The target is a GST C-terminal domain-containing protein from Pseudoalteromonas.

Target sequence: MVINMMQKRAESMVLDAVASYFHHATDGLGPALETYQNVACGEKQGEKARQGFVYFNTVLANSAYVAGENFSVADITLYAGLVFAGFAKIAIPRSYHI

Starting binder: SSALRRLIERLEANPDEDVRTPRPSSEDREAARSALERILSPASYAPEKYSEAYRTARRFIDLLEAYDDS

In silico complex, binder last:
């Protein structure tokens, strides 16, 4: 239950938001692969992703792993989202630095 | 933040860390696999730059597939 909940939060708040920003508001994988872009939508998703960083940083300040004291698939999904954030070079506001 | 960075560093430094308990559902395993697959394509375009992320993602995919076989 907690693992599934945190997995879904990592997916929607970080991974999907970061991916949308990357594909819609940056060069992405290049013009041959990015056949449709909505920049305004992508930028809003980037803002959602930054809020997701704050959320999960708070979670991990109070827990060893995303869903508790044991490593789980929720950590894997968050990891993927954070790696994708690096690909996308999403700016991190100074008040919640990674 | 330092907590997120610590998690990334921990996971990349110890890519063999096991998914212990509770046993993940098929739904959660598939979601995690899908997440990893989304970063494999970008990482494969610049492997020198993203070799740690690529290697870690591959190891996590293998971990999840081992669960499917158990």
């Amino acid at each position: 239950m907690v693992i599934n909940m945190m997995q879904k939060r990592a997916e929607s708040m970080v991974l999907d938001a970061v991916a949308s920003y990357f594909h819609h508001a940056t060069d992405g994988l290049g013009p041959a692969l990015e056949t449709y872009q909505n920049v305004a939508c992508g930028e809003k998703q980037g803002e959602k992703a930054r809020q997701g960083f704050v959320y999960f940083n708070t979670v991990l300040a109070n827990s060893a792993y995303v869903a508790g004291e044991n490593f789980s698939v929720a950590d894997i999904t968050l990891y993927a989202g954070l790696v994708f954030a690096g690909f996308a070079k999403i700016a991190i506001p100074r008040s919640y630095h990674i | 933040s330092s907590a997120l960075r610590r998690l990334i560093e921990r996971l990349e430094a110890n890519p063999d860390e096991d998914v212990r308990t509770p046993r993940p559902s098929s739904e959660d395993r598939e979601a995690a696999r899908s997440a990893l697959e989304r970063i494999l394509s970008p990482a494969s375009y610049a492997p020198e730059k993203y070799s740690e992320a690529y290697r870690t993602a591959r190891r996590f995919i293998d971990l999840l597939e081992a669960y499917d076989d158990s």

All structures and outcomes here are computational predictions, and none comes from an assay.

## Step 1: D28W

With D28W, the binder is predicted to bind less readily than the starting design, which remains the running best. In helix 3, Trp28 keeps the aspartate's hydrogen bonds to target Asn4 and Gln7 and adds contact with Met1 and Ile3. The contacts do not explain the loss.

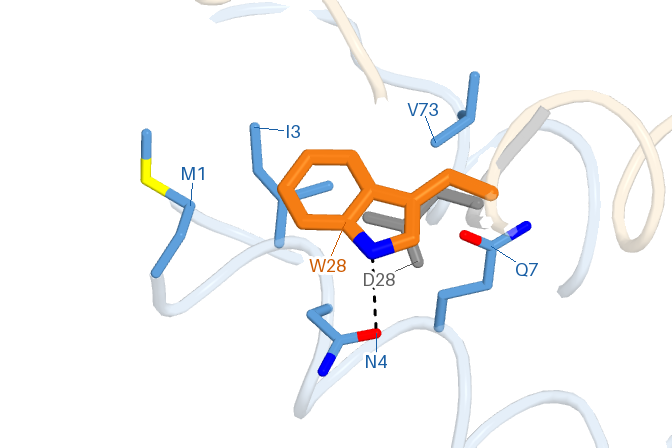
D28W, with the old side chain gray, the new one orange, and target Met1, Ile3, Asn4, Gln7 and Val73 blue. Dashes in these pictures mark polar contacts in a single prediction; only those that persist from model to model count as bonds in the text.

## Step 2: P24I

The modeled complex suggests that P24I greatly loosens binding. Binder Pro24 lies in the loop before helix 3, against target Val73, and the isoleucine variant cannot be placed reliably. Proline restricts the backbone, so it may be holding this loop in shape.

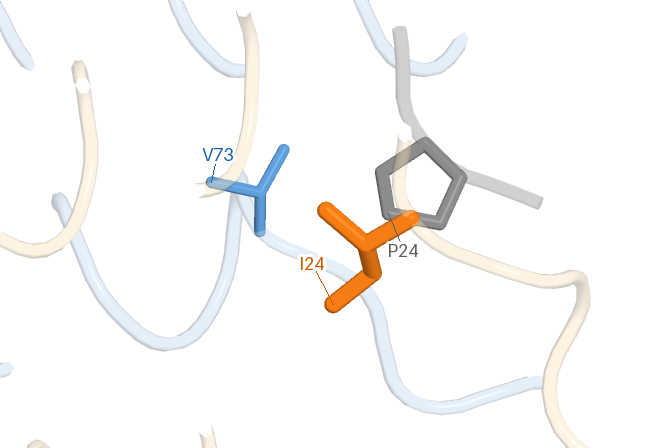
P24I beside target Val73.

## Step 3: P42V

Here P42V is modeled, and it appears to enhance binding. Binder Pro42, in helix 3, touches only target Phe87, whereas valine also reaches Phe22, Leu29 and Phe84. Its branched side chain probably fills this hydrophobic patch better, and removing proline may steady the helix. This variant becomes the running best.

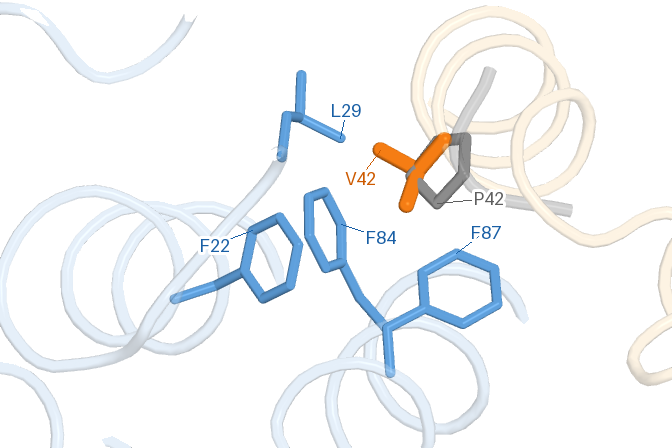
P42V with target Phe22, Leu29, Phe84 and Phe87.

## Step 4: V42A+E52D+L63Y

The V42A+E52D+L63Y complex is predicted to be less tight than the running best. Binder Ala42 retains only target Phe87. In helix 4, Asp52 grazes target Tyr79 as glutamate did, while Tyr63 settles against target Phe71 and Ile76. Losing valine's reach is a plausible cause, but no swap is isolated, and none is kept.

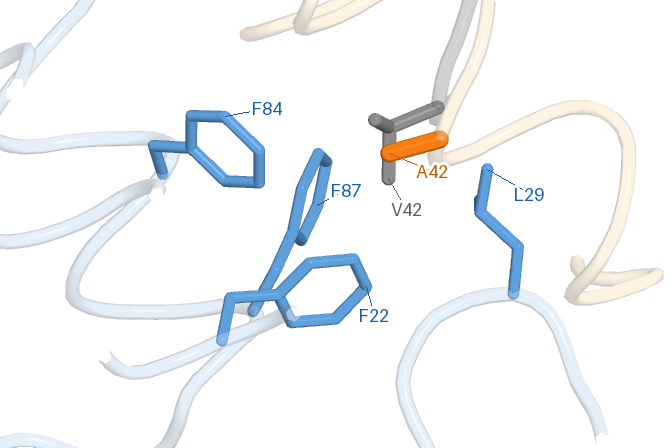
V42A with target Phe22, Leu29, Phe84 and Phe87.

## Step 5: T56M

Carrying T56M, the binder is expected to bind less readily. Both side chains lie against target Tyr79, while binder Ala53 shifts from target Val83 to Phe87. The longer methionine may nudge helix 4 without finding a new partner, and threonine stays.

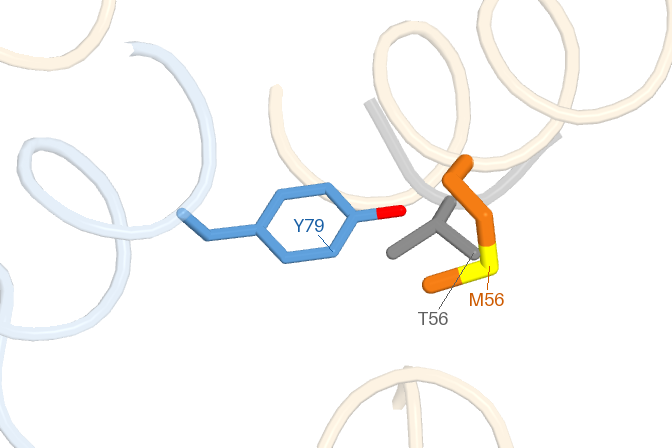
T56M beside target Tyr79.

## Step 6: E17D

The model suggests that E17D leaves binding about the same. Either acid, in binder helix 2, touches target Phe71, so the extra methylene seems to matter little. The running best keeps glutamate.

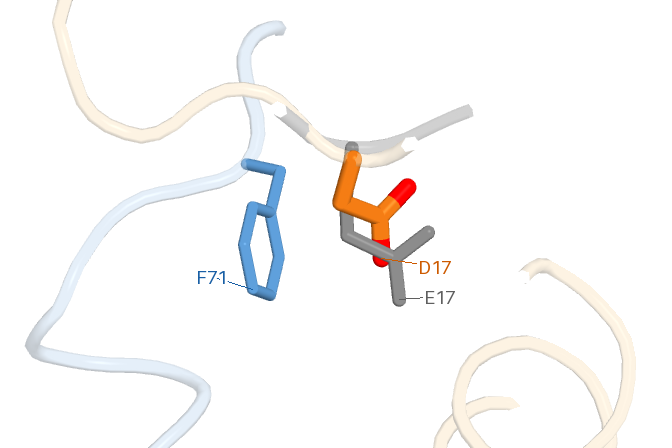
E17D beside target Phe71.

## Step 7: S1M+E12D+F60M

Modeled together, S1M+E12D+F60M appear to impair binding severely. Binder Met1 gains target Phe53, Val54, Asn57 and Pro93, and Asp12 preserves the hydrogen bond to target Tyr79. Binder Met60 holds target Ile76 and Tyr79 but loses Phe71. That missing aromatic contact could be costly, though the swaps cannot be separated, and all are dropped.

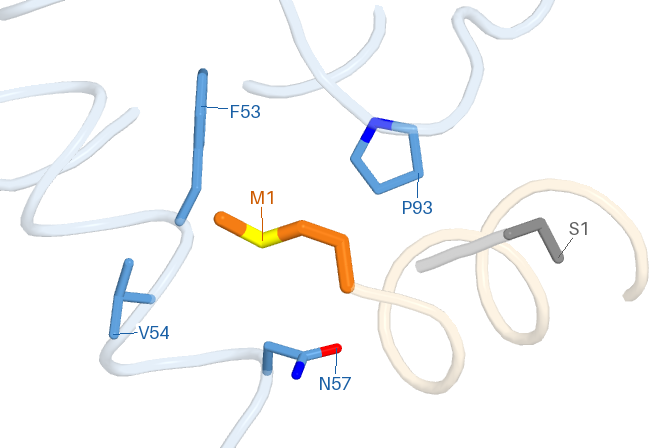
S1M with target Phe53, Val54, Asn57 and Pro93, the old binder laid onto the new pose.

## Step 8: L36F

The L36F complex is computed to be far less tight than the running best. In helix 3, leucine rests on target Ile76, and phenylalanine extends to Tyr79 and Ala80. Meanwhile binder Glu17, Pro22 and Asp28 each lose a contact, suggesting that the ring is too bulky and displaces its surroundings. Leucine stays.

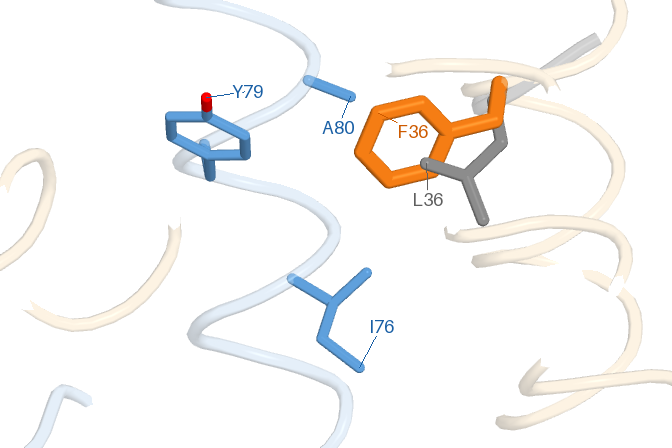
L36F with target Ile76, Tyr79 and Ala80.

## Step 9: A35S

With A35S, the binder is predicted to bind less readily. Binder Ala35 brushes target Leu15, Thr77 and Ala80, while serine sits against Thr77 without a new hydrogen bond. An unpaired hydroxyl probably suits this largely nonpolar spot poorly, and alanine is retained.

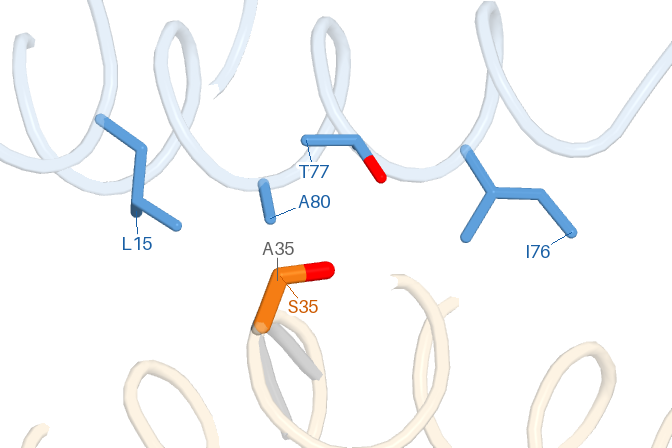
A35S with target Leu15, Ile76, Thr77 and Ala80.

## Step 10: L4H+R10Q+E17Q

The modeled complex suggests that L4H+R10Q+E17Q loosens binding sharply. In helix 1, His4 loses leucine's contacts with target Phe53 and Phe56 and its backbone hydrogen bond to Asn57. Binder Gln10 hydrogen-bonds to target Tyr65 instead of the Ala64 backbone, and Gln17 still touches target Phe71. Polar histidine in a hydrophobic pocket is the likeliest culprit, though it is not tested alone. The running best stands.

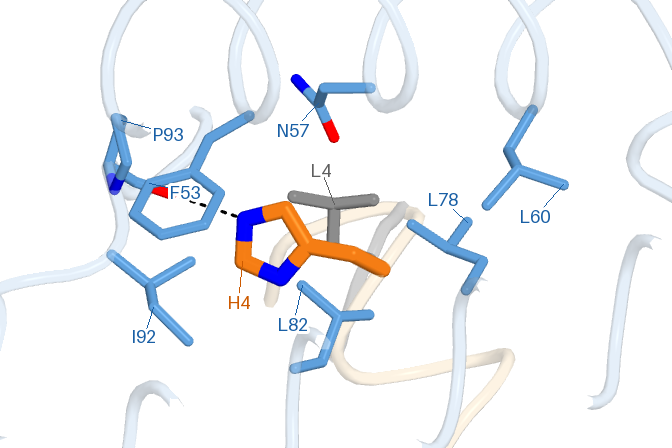
L4H with target Phe53, Asn57, Leu60, Leu78, Leu82, Ile92 and Pro93.

## Step 11: S1M+L11I+T56A

Next S1M+L11I+T56A is modeled, and it appears to weaken binding greatly. Binder Met1 again spreads across the target, from Phe53 to Tyr96. Binder Ile11 keeps target Phe71 and Tyr79, Ala56 keeps Tyr79, and binder Ala53 moves from target Val83 to Phe87. The contacts single out no cause, and the set is discarded.

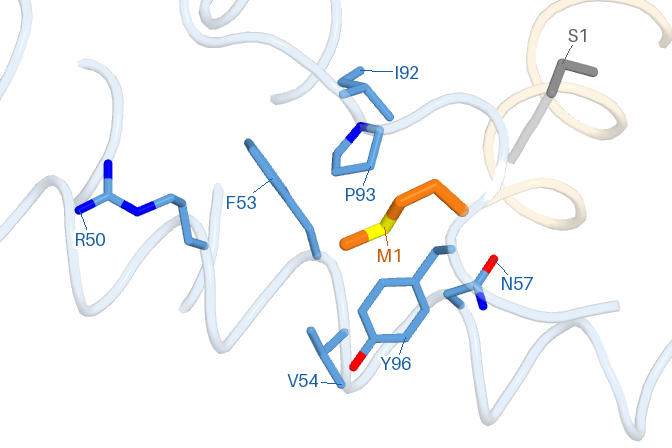
S1M with target Phe53, Val54, Asn57, Ile92, Pro93 and Tyr96, the old binder laid onto the new pose.

## Step 12: D18L+P22A+A43L

The D18L+P22A+A43L complex is predicted to be tighter than the running best, and takes its place. In helix 2, Leu18 meets target Phe71 where aspartate had no steady partner, and Ala22 trades target Ile3 and Asn70 for Phe71. In helix 3, Leu43 covers target Val83 and Phe87, which alanine hardly reaches.

Binder Leu7 and Leu11 also gain target Leu78 and Asp75, respectively, while binder Asp28 loses its hydrogen bond to target Asn4. Better burial of the two phenylalanines plausibly explains the gain, but the credit belongs to the set.

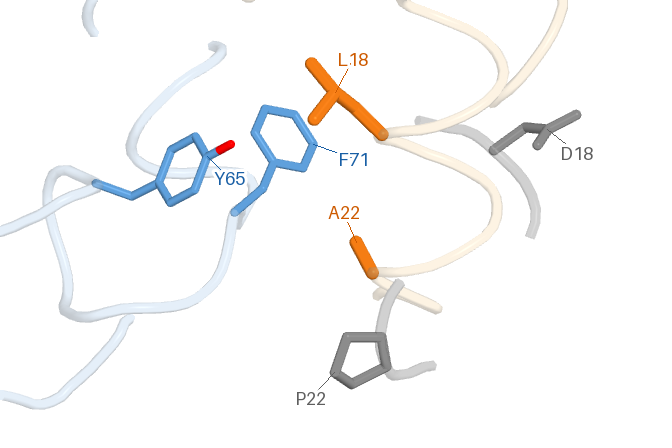
P22A and D18L with target Tyr65 and Phe71, the old binder laid onto the new pose.

## Step 13: E37R+I39L+Y50Q

With E37R+I39L+Y50Q, the binder is expected to bind about as before. Binder position 37 has no steady partner with either charge, and Leu39 keeps target Ala80, Val83 and Phe84. Binder Gln50 gives up tyrosine's contact with target Phe87, which may be dispensable with Val42 and Leu43 there. The swaps are not carried forward.

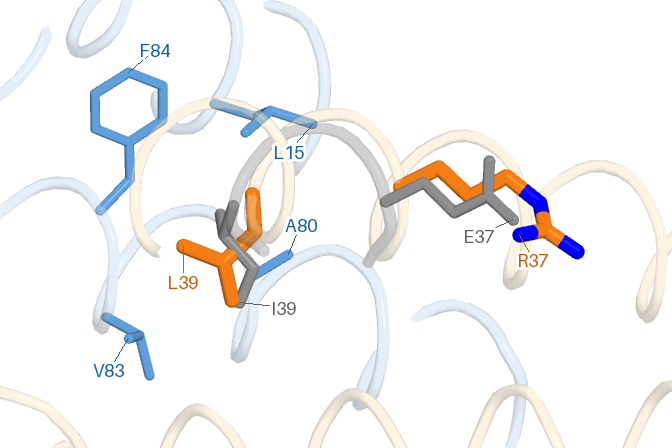
I39L and E37R with target Leu15, Ala80, Val83 and Phe84.

## Step 14: A3S

The model suggests that A3S makes little difference to binding. Either binder residue touches target Leu60 and makes a backbone hydrogen bond to Asn57, which probably explains the tolerance. Alanine stays.

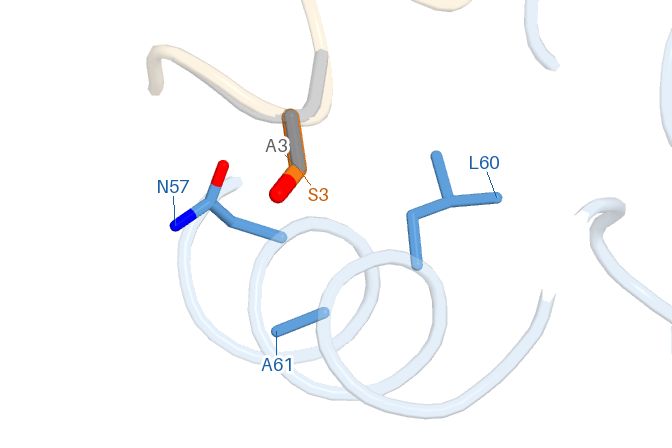
A3S with target Asn57, Leu60 and Ala61.

## Step 15: L11I

Modeled alone, L11I appears to impair binding. Isoleucine keeps target Phe71, Asp75 and Tyr79, but binder Leu7 loses target Leu78. Branching next to the backbone may disturb how helix 1 sits, and could account for part of the loss in step 11. Leucine is retained.

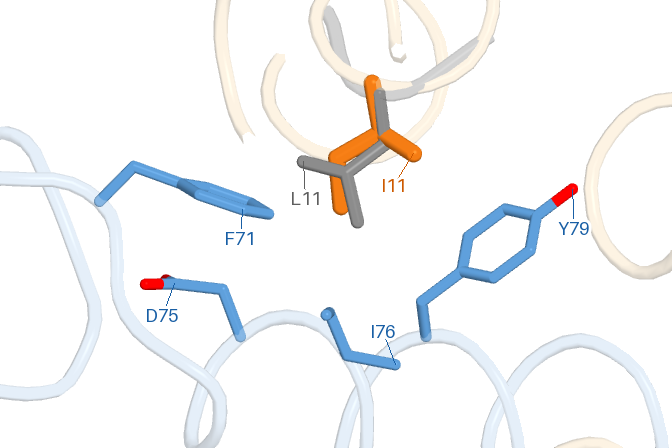
L11I with target Phe71, Asp75, Ile76 and Tyr79.

## Step 16: I39L

The I39L complex is predicted to be about as tight as the running best, which stands. Both isomers reach from helix 3 to target Ala80, Val83 and Phe84. This site seems less particular about branching than binder position 11.

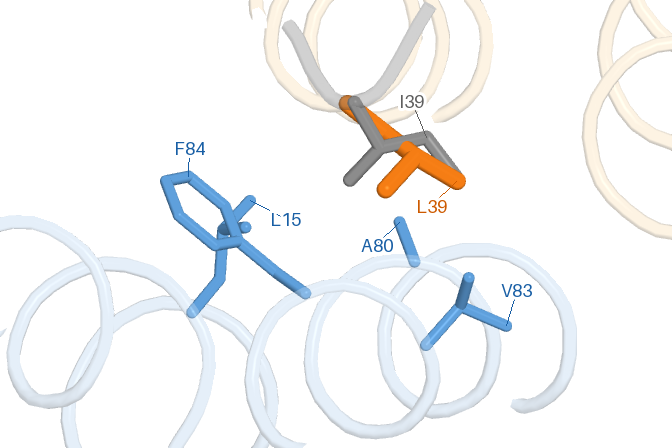
I39L with target Leu15, Ala80, Val83 and Phe84.

## Step 17: S2G+A31I+A46L

Carrying S2G+A31I+A46L, the binder is predicted to bind much as before. Binder Gly2, like serine, only skims target Asn57. Binder Ile31 gains target Gln7 and Val73, and Leu46, in a loop, gains Phe87. However, binder Ala32 loses target Val73, Leu43 loses Val83, and Leu11 loses Asp75. Gains and losses may cancel, and the running best is unchanged.

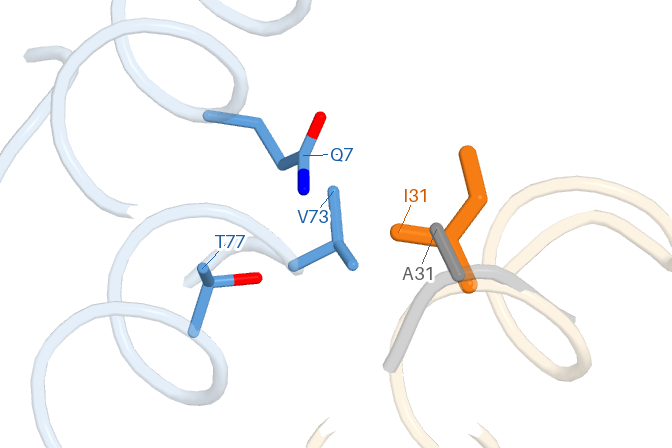
A31I with target Gln7, Val73 and Thr77.

## What this target wants

The overall best is the design from step 12, carrying D18L+P22A+P42V+A43L. It has a confidently modeled interface and is predicted to bind far better than the start.

Final binder: SSALRRLIERLEANPDELVRTARPSSEDREAARSALERILSVLSYAPEKYSEAYRTARRFIDLLEAYDDS

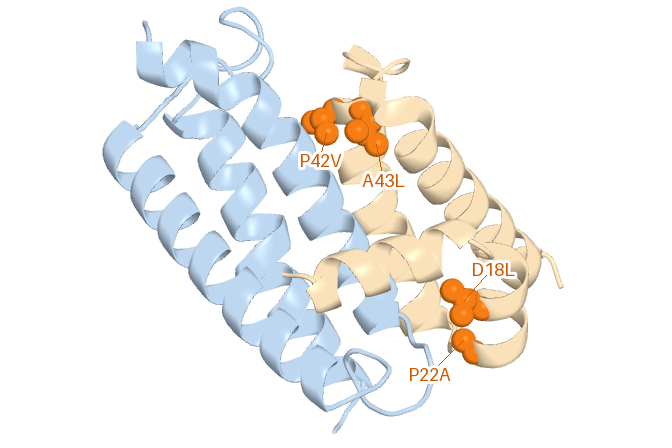
The final complex, target pale blue and binder pale orange, with the side chains that differ from the start as orange spheres.

The predictions favor a largely hydrophobic face with well-fitted side chains. In binder helix 1, that means Leu4 against target Phe53, Phe56 and Leu82, and leucine rather than isoleucine at 11, against Phe71 and Tyr79. Binder Leu18, Ala22 and Phe60 also gather around target Phe71.

Along helix 3, the models favor alanine at 35, leucine at 36, and isoleucine or leucine at 39, followed by Val42 and Leu43 over target Val83, Phe84 and Phe87. Polar links persist from binder Arg10, Glu12 and Arg38 to target Ala64, Tyr79 and Asp16, respectively, though their worth is not isolated.

The predictions argue against replacing binder Pro24 with isoleucine, putting a hydroxyl at 35, or adding bulk at 28, 36 or 56. Both variants with Met1 also fare badly, though always alongside other swaps. Extra contacts often bring no predicted gain, and the designs that improve add moderate aliphatic side chains beside the target's phenylalanines.